Scientist: The target is a tail assembly chaperone, possibly just one domain of it: MSTPHRITSASDPKNKVAIEFTSEDENGVESVHTFTVRKWHYRSKAVVRAAQKWIKEQKALVGKPEDEGGREDPPTELELMVYSIRQLVGNEMADLVDDLSIGEQFEIWQTWNGNAPVTEGES

The starting binder is a nanobody: QVQLQESGGGLVQPGGSLRLSCAASGSTSGVLQMGWYRQAPGKQRELVAAIYGFGITLYADSVKGRFTISRDNAKNTVYLQMNSLKPEDTAVYYCTARDARRDILYWGQGTQVTVSS

Computed backbone of the complex, before any changes:
């Protein structure tokens, strides 16, 4: 009998990404934070389904009054990212990321999604 | 600054089809989400469809099964295939693009779609 071809597991370390960022308090004191997640395309189907459900729930709020939780537009990718961190990592980490600048959030998104431009020699 | 150029609108009979296109140009490196809104005379603007950079799509309930949004990321272009058109689909259709880096939603000038006998 021939040996079957084994596919690489989504949980294999090479399919994960570690994210490191800093936060600052009111006095400019920095703290370093780290979390690890599967790369975006290797999320489990259950995680993908939950994200899609959440997006549809947010879409249903488009055009409703603000005091009923309404919003003008569907959720952004950065909002989805924070939601996903809350589900995959926890509330504390999600709150820390939510408090970052848009530029920092965008960099986390690009790193996690794998769409970050390759720019050799920049530091 | 992101500029959006819509095309493909026009007059079509009920049951017909149209395909709208929208190309984004300018500072587009942060544009992840693109979409379509529409506004009929005397009505509020409503979301028709949206597509995320990672491929998830959203549709208004009124167009599910009839409209399909797609995109070509290399061209920064989003499409709306509209089938089985009805008179109630008559509206100005606006392309949108969200620059996630700046959290700004950009709008095209709109293209008229008229569904009439």
């Amino acid at each position: 009998m021939s040996t079957p071809h084994r596919i690489t597991s989504a949980s294999d370390p090479k399919n994960k990404v570690a994210i490191e960022f800093t936060s600052e308090d009111e006095n400019g004191v920095e703290s370093v934070h780290t979390f690890t997640v599967r790369k975006w395309h290797y999320r489990s189907k259950a995680v993908v389904r939950a994200a899609q459900k959440w997006i549809k729930e947010q879409k249903a709020l488009v055009g409703k009054p603000e005091d009923e939780g309404g919003r003008e537009d569907p959720p952004t990718e950065l909002e989805l990212m924070v939601y996903s961190i809350r589900q995959l990592v926890g509330n504390e980490m999600a709150d820390l990321v939510d408090d970052l600048s848009i530029g920092e959030q965008f960099e986390i998104w690009q790193t996690w999604n794998g769409n970050a431009p390759v720019t050799e020699g920049e530091s | 600054q992101v500029q959006l150029q819509e095309s493909g609108g026009g007059l079509v009979q009920p049951g017909g089809s149209l395909r709208l296109s929208c190309a984004a140009s300018g500072s587009t490196s942060g544009v992840l989400q693109m979409g379509w809104y529409r506004q009929a005379p005397g009505k509020q603007r409503e979301l028709v469809a949206a597509i995320y950079g990672f491929g998830i799509t959203l549709y208004a309930d009124s167009v599910k099964g009839r409209f399909t949004i797609s995109r070509d990321n290399a061209k920064n272009t989003v499409y709306l295939q509209m089938n089985s058109l009805k008179p109630e689909d008559t509206a100005v259709y606006y392309c949108t693009a969200r620059d996630a880096r700046r959290d700004i939603l950009y709008w095209g000038q709109g293209t008229q779609v008229t569904v009439s006998s």

How does it sit, numbering each chain sequentially?

Colleague: All the structures and binding outcomes here come from computation, and none from experiment. The binder's CDR2 lies against the target's helix bearing Gln52, Ile55 and Lys59, and against its stretch from Pro74 to Glu77. CDR1 reaches the target's Pro75, Glu77 and Trp109, while CDR3 meets its Asp73, Thr76 and Phe106. The framework adds contacts to the target's Lys59, Asp73 and Pro74. This design is the running best until a variant beats it.

Scientist: What does Y59M do in CDR2?

Colleague: Predicted affinity holds about level. The binder's Tyr59 hydrogen-bonds to the target's Lys59 through its backbone, which methionine does equally well. The swap is not kept.

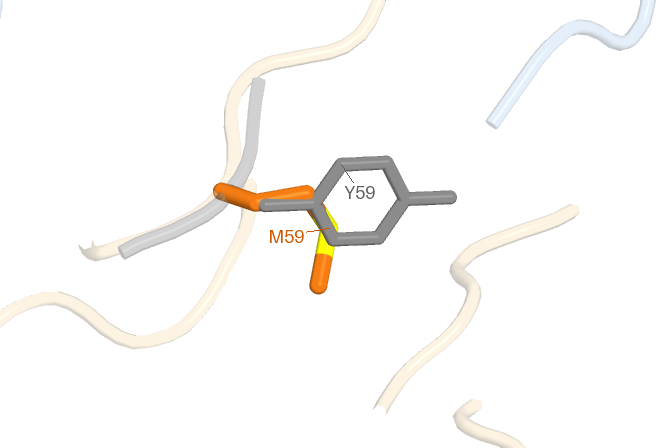
Y59M, with no target residue near enough to draw; close-ups show old side chains in gray, new ones in orange and target residues in blue. Here and below, any dashes link polar atoms that lie close in one sampled model; a bond that most other predictions lack is treated as absent in the text.

Scientist: And Y52L, also in CDR2?

Colleague: Predicted affinity falls sharply. The binder's Tyr52 rests on the target's Ile55, Pro75 and Glu77 and hydrogen-bonds to the Pro75 backbone. Leucine has neither ring nor hydroxyl, which may be why the variant finds no reliable placement.

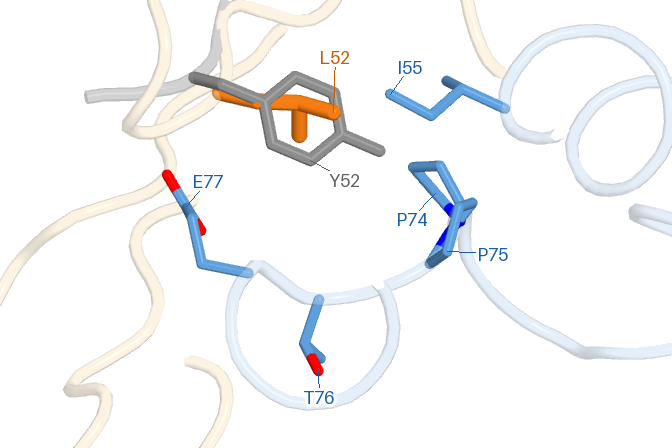
Y52L overlaid on the earlier pose, with target Ile55, Pro75 and Glu77.

Scientist: What about Y52H?

Colleague: It is predicted to impair binding severely, again leaving the pose uncertain. Histidine is aromatic and can donate a hydrogen bond, but is probably too short to do tyrosine's job.

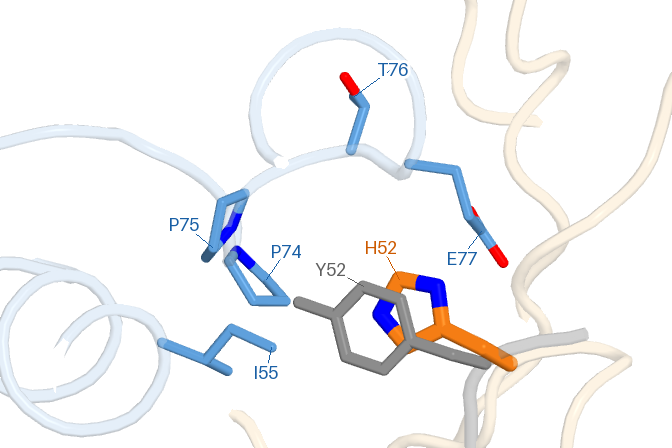
Y52H overlaid on the earlier pose, with target Ile55, Pro75 and Glu77.

Scientist: How does L105R fare in CDR3?

Colleague: Predicted affinity is essentially unchanged. Leucine only grazes the target's Asp73, whereas arginine lies against it and forms a salt bridge. The binder's Arg98 also trades its contact with the target's Thr76 for packing on Asp73 and a hydrogen bond to the Pro74 backbone. A new charge pair need not bring a net gain, and the starting design stays.

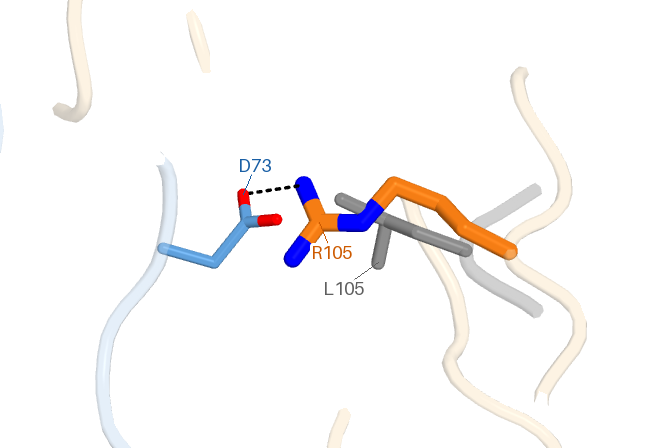
L105R beside target Asp73.

Scientist: What happens with Y59F?

Colleague: Predicted affinity decreases. The backbone bond to the target's Lys59 survives, but the pose moves and the ring meets the target's tail, Gly121 to Ser123. Losing the hydroxyl cannot be the whole explanation, since methionine lacks it too.

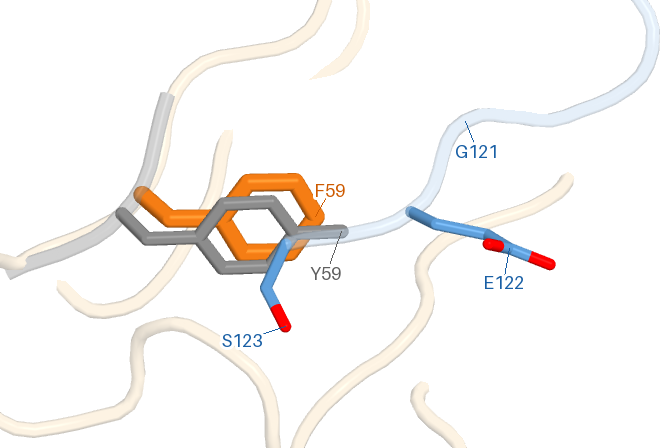
Y59F with target Gly121, Glu122 and Ser123.

Scientist: And L32K in CDR1?

Colleague: Predicted affinity falls a long way. The binder's Leu32 touches the target's Glu77 and Trp109, while lysine keeps only Glu77, without forming a salt bridge. A charge may sit poorly in this partly aromatic setting.

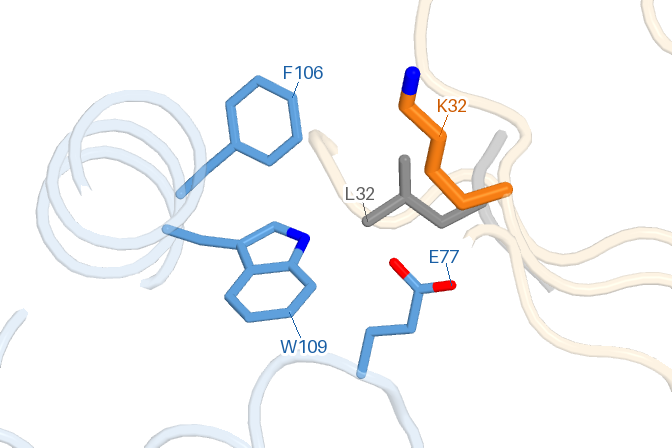
L32K with target Glu77, Phe106 and Trp109.

Scientist: What of S29K and Q33A together?

Colleague: The pair is predicted to impair binding greatly, and no dependable pose emerges. The binder's Ser29 only brushes the target's Phe106, while its Gln33 hydrogen-bonds to the target's Pro75 backbone. Alanine's side chain cannot make that bond, but the lysine could also be responsible.

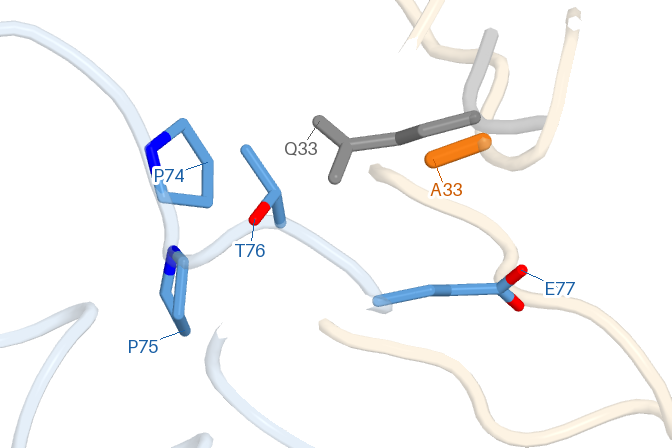
Q33A with target Pro74 to Glu77.

Scientist: How about L32S with Y59F?

Colleague: Predicted affinity decreases steeply. Serine keeps the target's Glu77 but loses Trp109, and phenylalanine again meets the target's tail. Y59F alone costs less, which suggests that the small, polar serine adds to the loss.

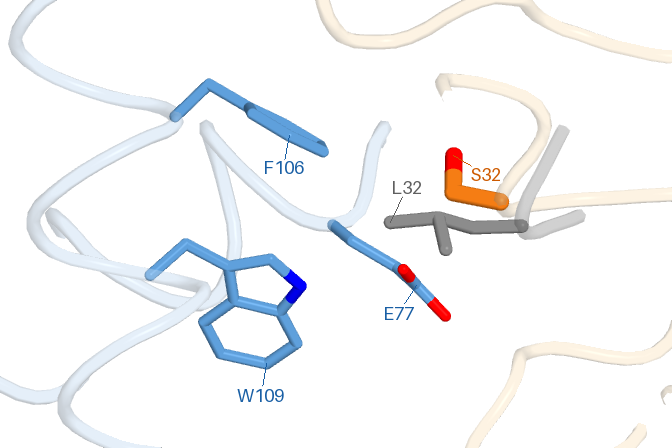
L32S with target Glu77, Phe106 and Trp109.

Scientist: What does Q33P do?

Colleague: There is a large fall in predicted affinity, and the binder's position becomes unclear. Proline removes the amide that bonds to the target's Pro75, and may distort CDR1 too. Both variants lacking Gln33 fit the idea that this bond matters.

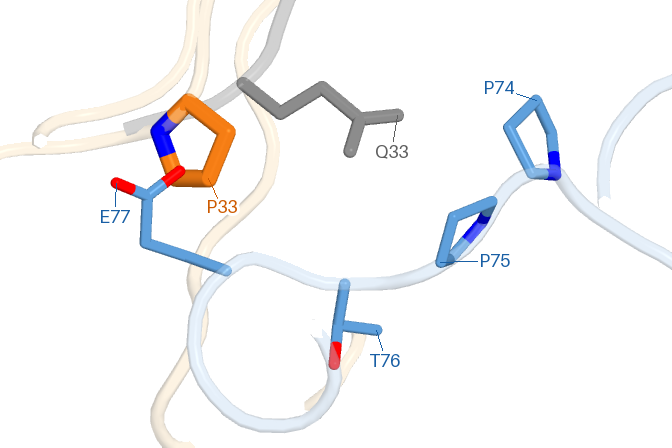
Q33P with target Pro74 to Glu77.

Scientist: And L105V?

Colleague: That swap is predicted to impair binding. Leucine's light touch on the target's Asp73 gives way to no lasting contact, and the pose changes. Valine may be too short, though so faint a contact explains little.

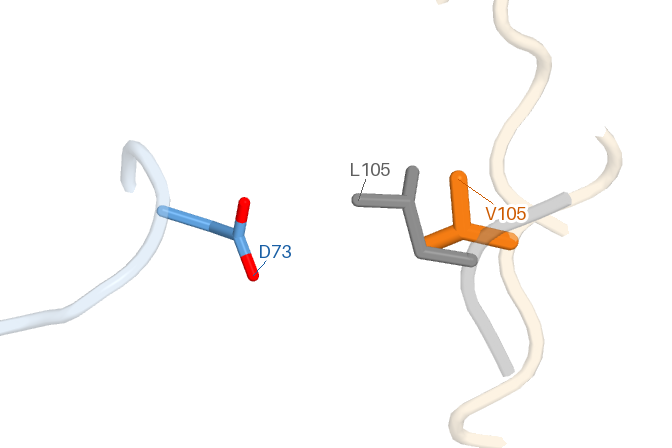
L105V near target Asp73.

Scientist: What comes of L58Q with A100I?

Colleague: Predicted affinity falls heavily, with no trustworthy pose. In CDR2, Leu58 nestles against the target's Ile55, Lys59 and Pro74, and in CDR3, Ala100 rests on the target's Phe106. One swap adds polarity and the other bulk, and this variant cannot separate their effects.

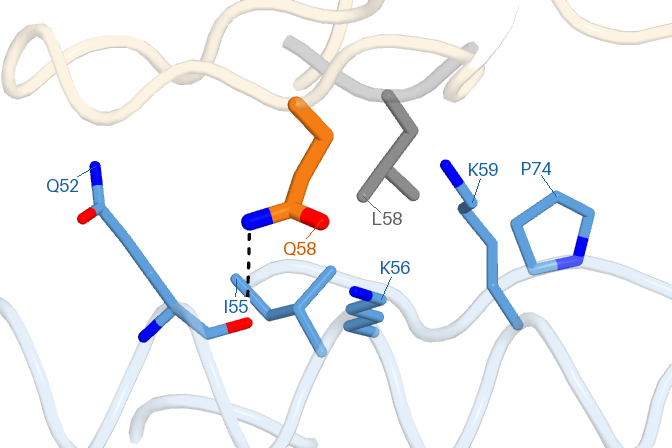
L58Q with target Ile55, Lys59 and Pro74.

Scientist: How does Y52S compare?

Colleague: Predicted affinity decreases drastically, and the pose is unresolved. Serine has a hydroxyl, but no ring to cover the target's Ile55 or hold that hydroxyl out toward Pro75. With leucine and histidine, it suggests the site needs tyrosine's reach, surface and hydrogen bond together.

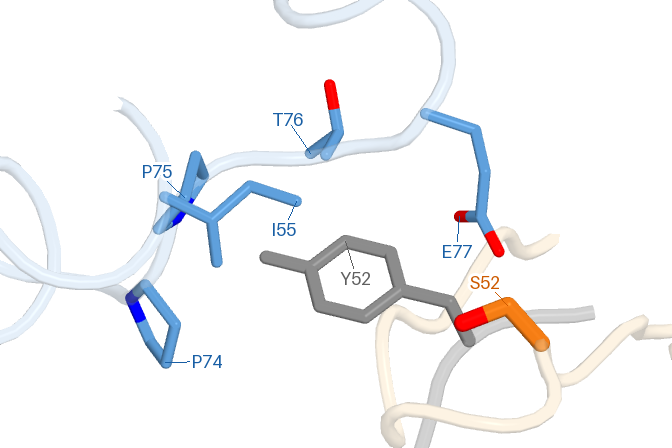
Y52S overlaid on the earlier pose, with target Ile55, Pro75 and Glu77.

Scientist: And L32P with D103Y?

Colleague: Together they are predicted to impair binding badly, with no convincing placement. Proline replaces the leucine that meets the target's Glu77 and Trp109, and tyrosine replaces a CDR3 aspartate that skims the target's Thr76. Either could disturb its loop.

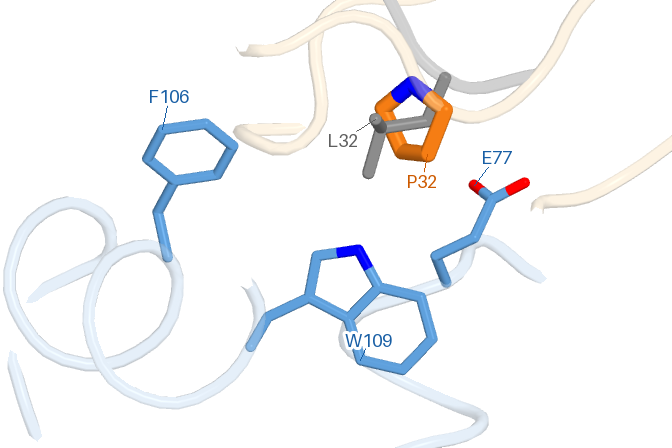
L32P with target Glu77, Phe106 and Trp109.

Scientist: What does G30S do in CDR1?

Colleague: Predicted affinity rises. Glycine hardly reaches the target's Phe106, whereas serine settles against the ring, probably filling a small gap and perhaps steadying the loop. This variant becomes the running best.

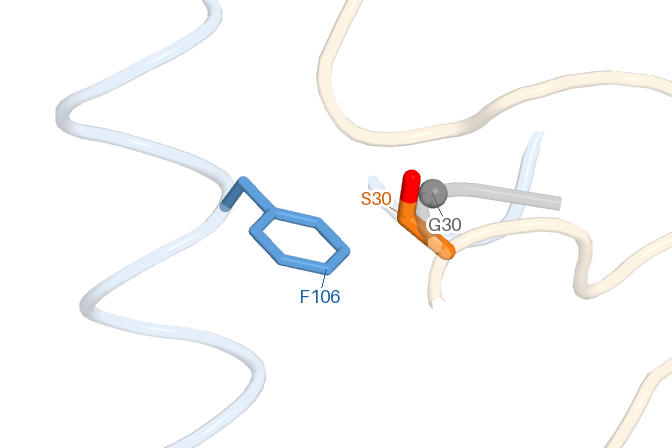
G30S beside target Phe106.

Scientist: On that background, what about I56F with L105Q?

Colleague: Predicted affinity increases greatly. In CDR2, phenylalanine covers the target's Gln52 and Ile55 as isoleucine does, but with a broader face. In CDR3, glutamine turns a glancing contact with the target's Asp73 into a hydrogen bond. Either or both could account for the gain. The binder's Leu32 also loses the target's Trp109, so that contact alone seems not to explain the earlier results at position 32. Both swaps join G30S in the running best.

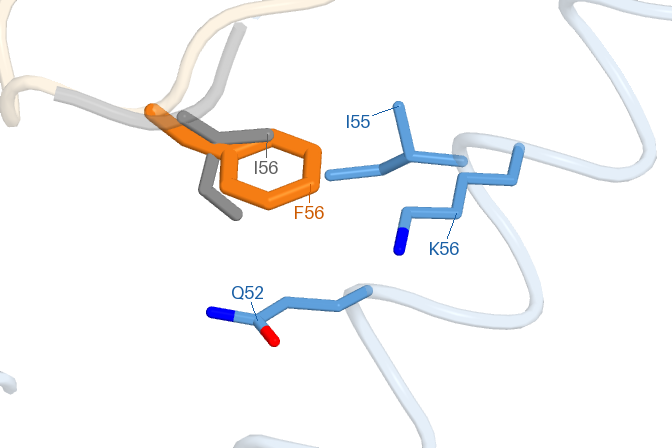
I56F with target Gln52, Ile55 and Lys56.

Scientist: How does D103I fare?

Colleague: Predicted affinity falls steeply. In the running best, the binder's Asp103 lies against the target's Ile102, and so does isoleucine. The binder's Leu32 even gains the target's Phe106, and its Arg98 adds contacts with the target's Asp73 and Pro74. The contacts leave this loss unexplained.

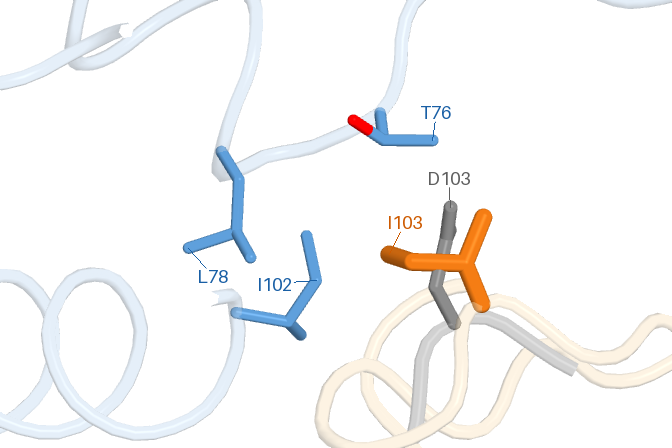
D103I with target Thr76, Leu78 and Ile102.

Scientist: And R101K in CDR3?

Colleague: Predicted affinity stays much the same. Lysine lies on the target's Phe106 as arginine does, so either long, positive side chain seems to serve, although the binder's Asp103 slips off the target's Ile102. Arginine is retained.

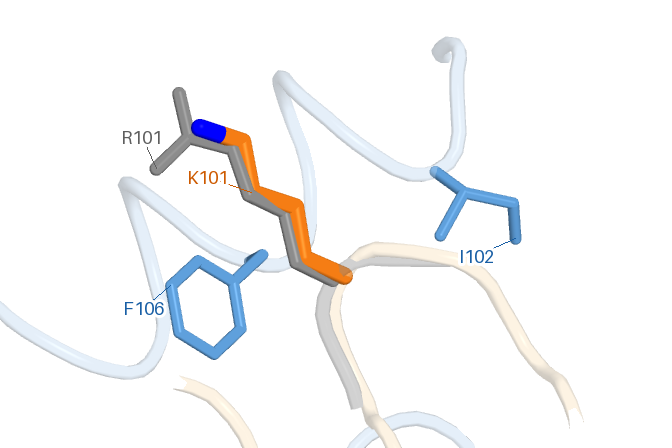
R101K with target Ile102 and Phe106.

Scientist: What about D103V?

Colleague: It is predicted to impair binding. Valine loses aspartate's contact with the target's Ile102, and the pose shifts. The binder's Arg98 gives up its salt bridge to the target's Asp73 and its contact with Thr76, instead packing on Asp73 and bonding to the Pro74 backbone. Given the isoleucine result, aspartate may support a CDR3 shape that branched, nonpolar residues upset.

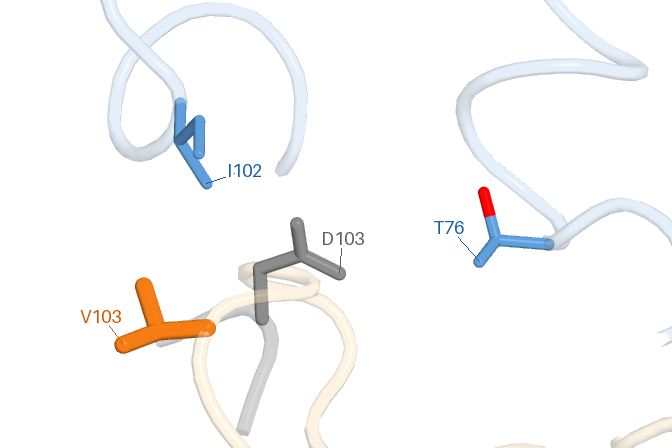
D103V with target Thr76 and Ile102.

Scientist: And L58Q by itself?

Colleague: Predicted affinity decreases sharply, and no credible pose remains. A polar amide probably suits the target's Ile55, Pro74 and the carbon chain of Lys59 poorly. This swap could therefore explain the earlier loss alongside A100I, whose own effect remains unknown.

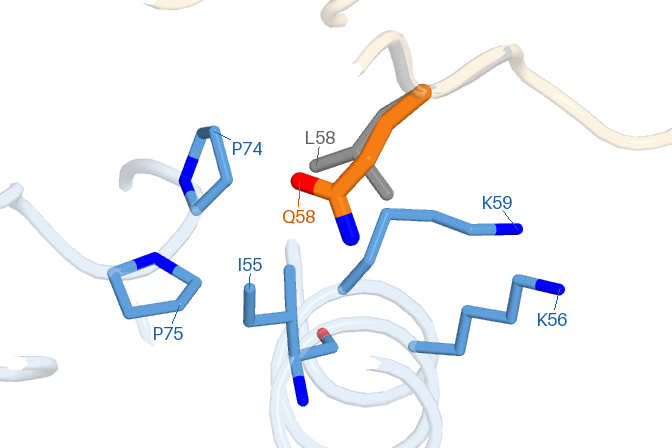
L58Q overlaid on the earlier pose, with target Ile55, Lys59 and Pro74.

Scientist: Which design is best overall?

Colleague: The one carrying G30S, I56F and L105Q. Its predicted affinity is far above the starting design's, and its interface is modelled with confidence.

Its sequence is: QVQLQESGGGLVQPGGSLRLSCAASGSTSSVLQMGWYRQAPGKQRELVAAIYGFGFTLYADSVKGRFTISRDNAKNTVYLQMNSLKPEDTAVYYCTARDARRDIQYWGQGTQVTVSS

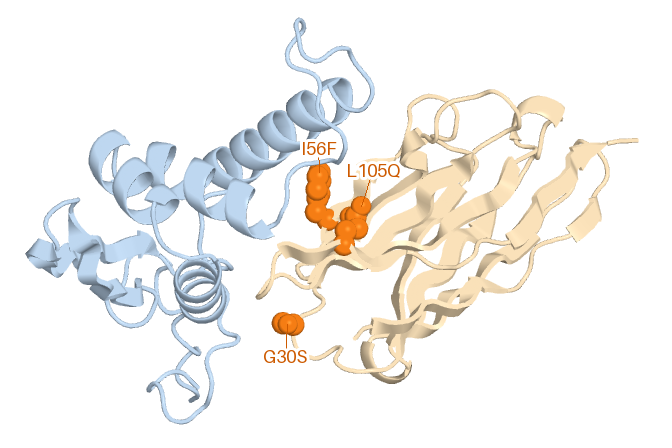
The final complex, with the target in pale blue, the binder in pale orange and side chains that differ from the start as orange spheres.

Scientist: So what does this target want from a binder?

Colleague: The predictions favor tyrosine at binder position 52 and glutamine at 33, both bonding to the target's Pro75 backbone, with leucine at 32 and on the nonpolar patch at 58. They favor a small serine at 30 against the target's Phe106 and, as a pair, phenylalanine at 56 over its helix and glutamine at 105 by its Asp73. Binder position 103 does best with aspartate, while 101 accepts arginine or lysine and 59 accepts tyrosine or methionine.

Other modelled contacts go untested by swaps. The binder's Tyr37 and Arg98 hold the target's Asp73, its Gly53 and Phe54 meet the target's Glu77, and its Leu47 and Asp61 meet the target's Lys59.

In the binder, the predictions argue against shortening Tyr52, placing lysine at 32, proline at 33, glutamine at 58 or phenylalanine at 59, and using branched, nonpolar residues at 103 or valine at 105.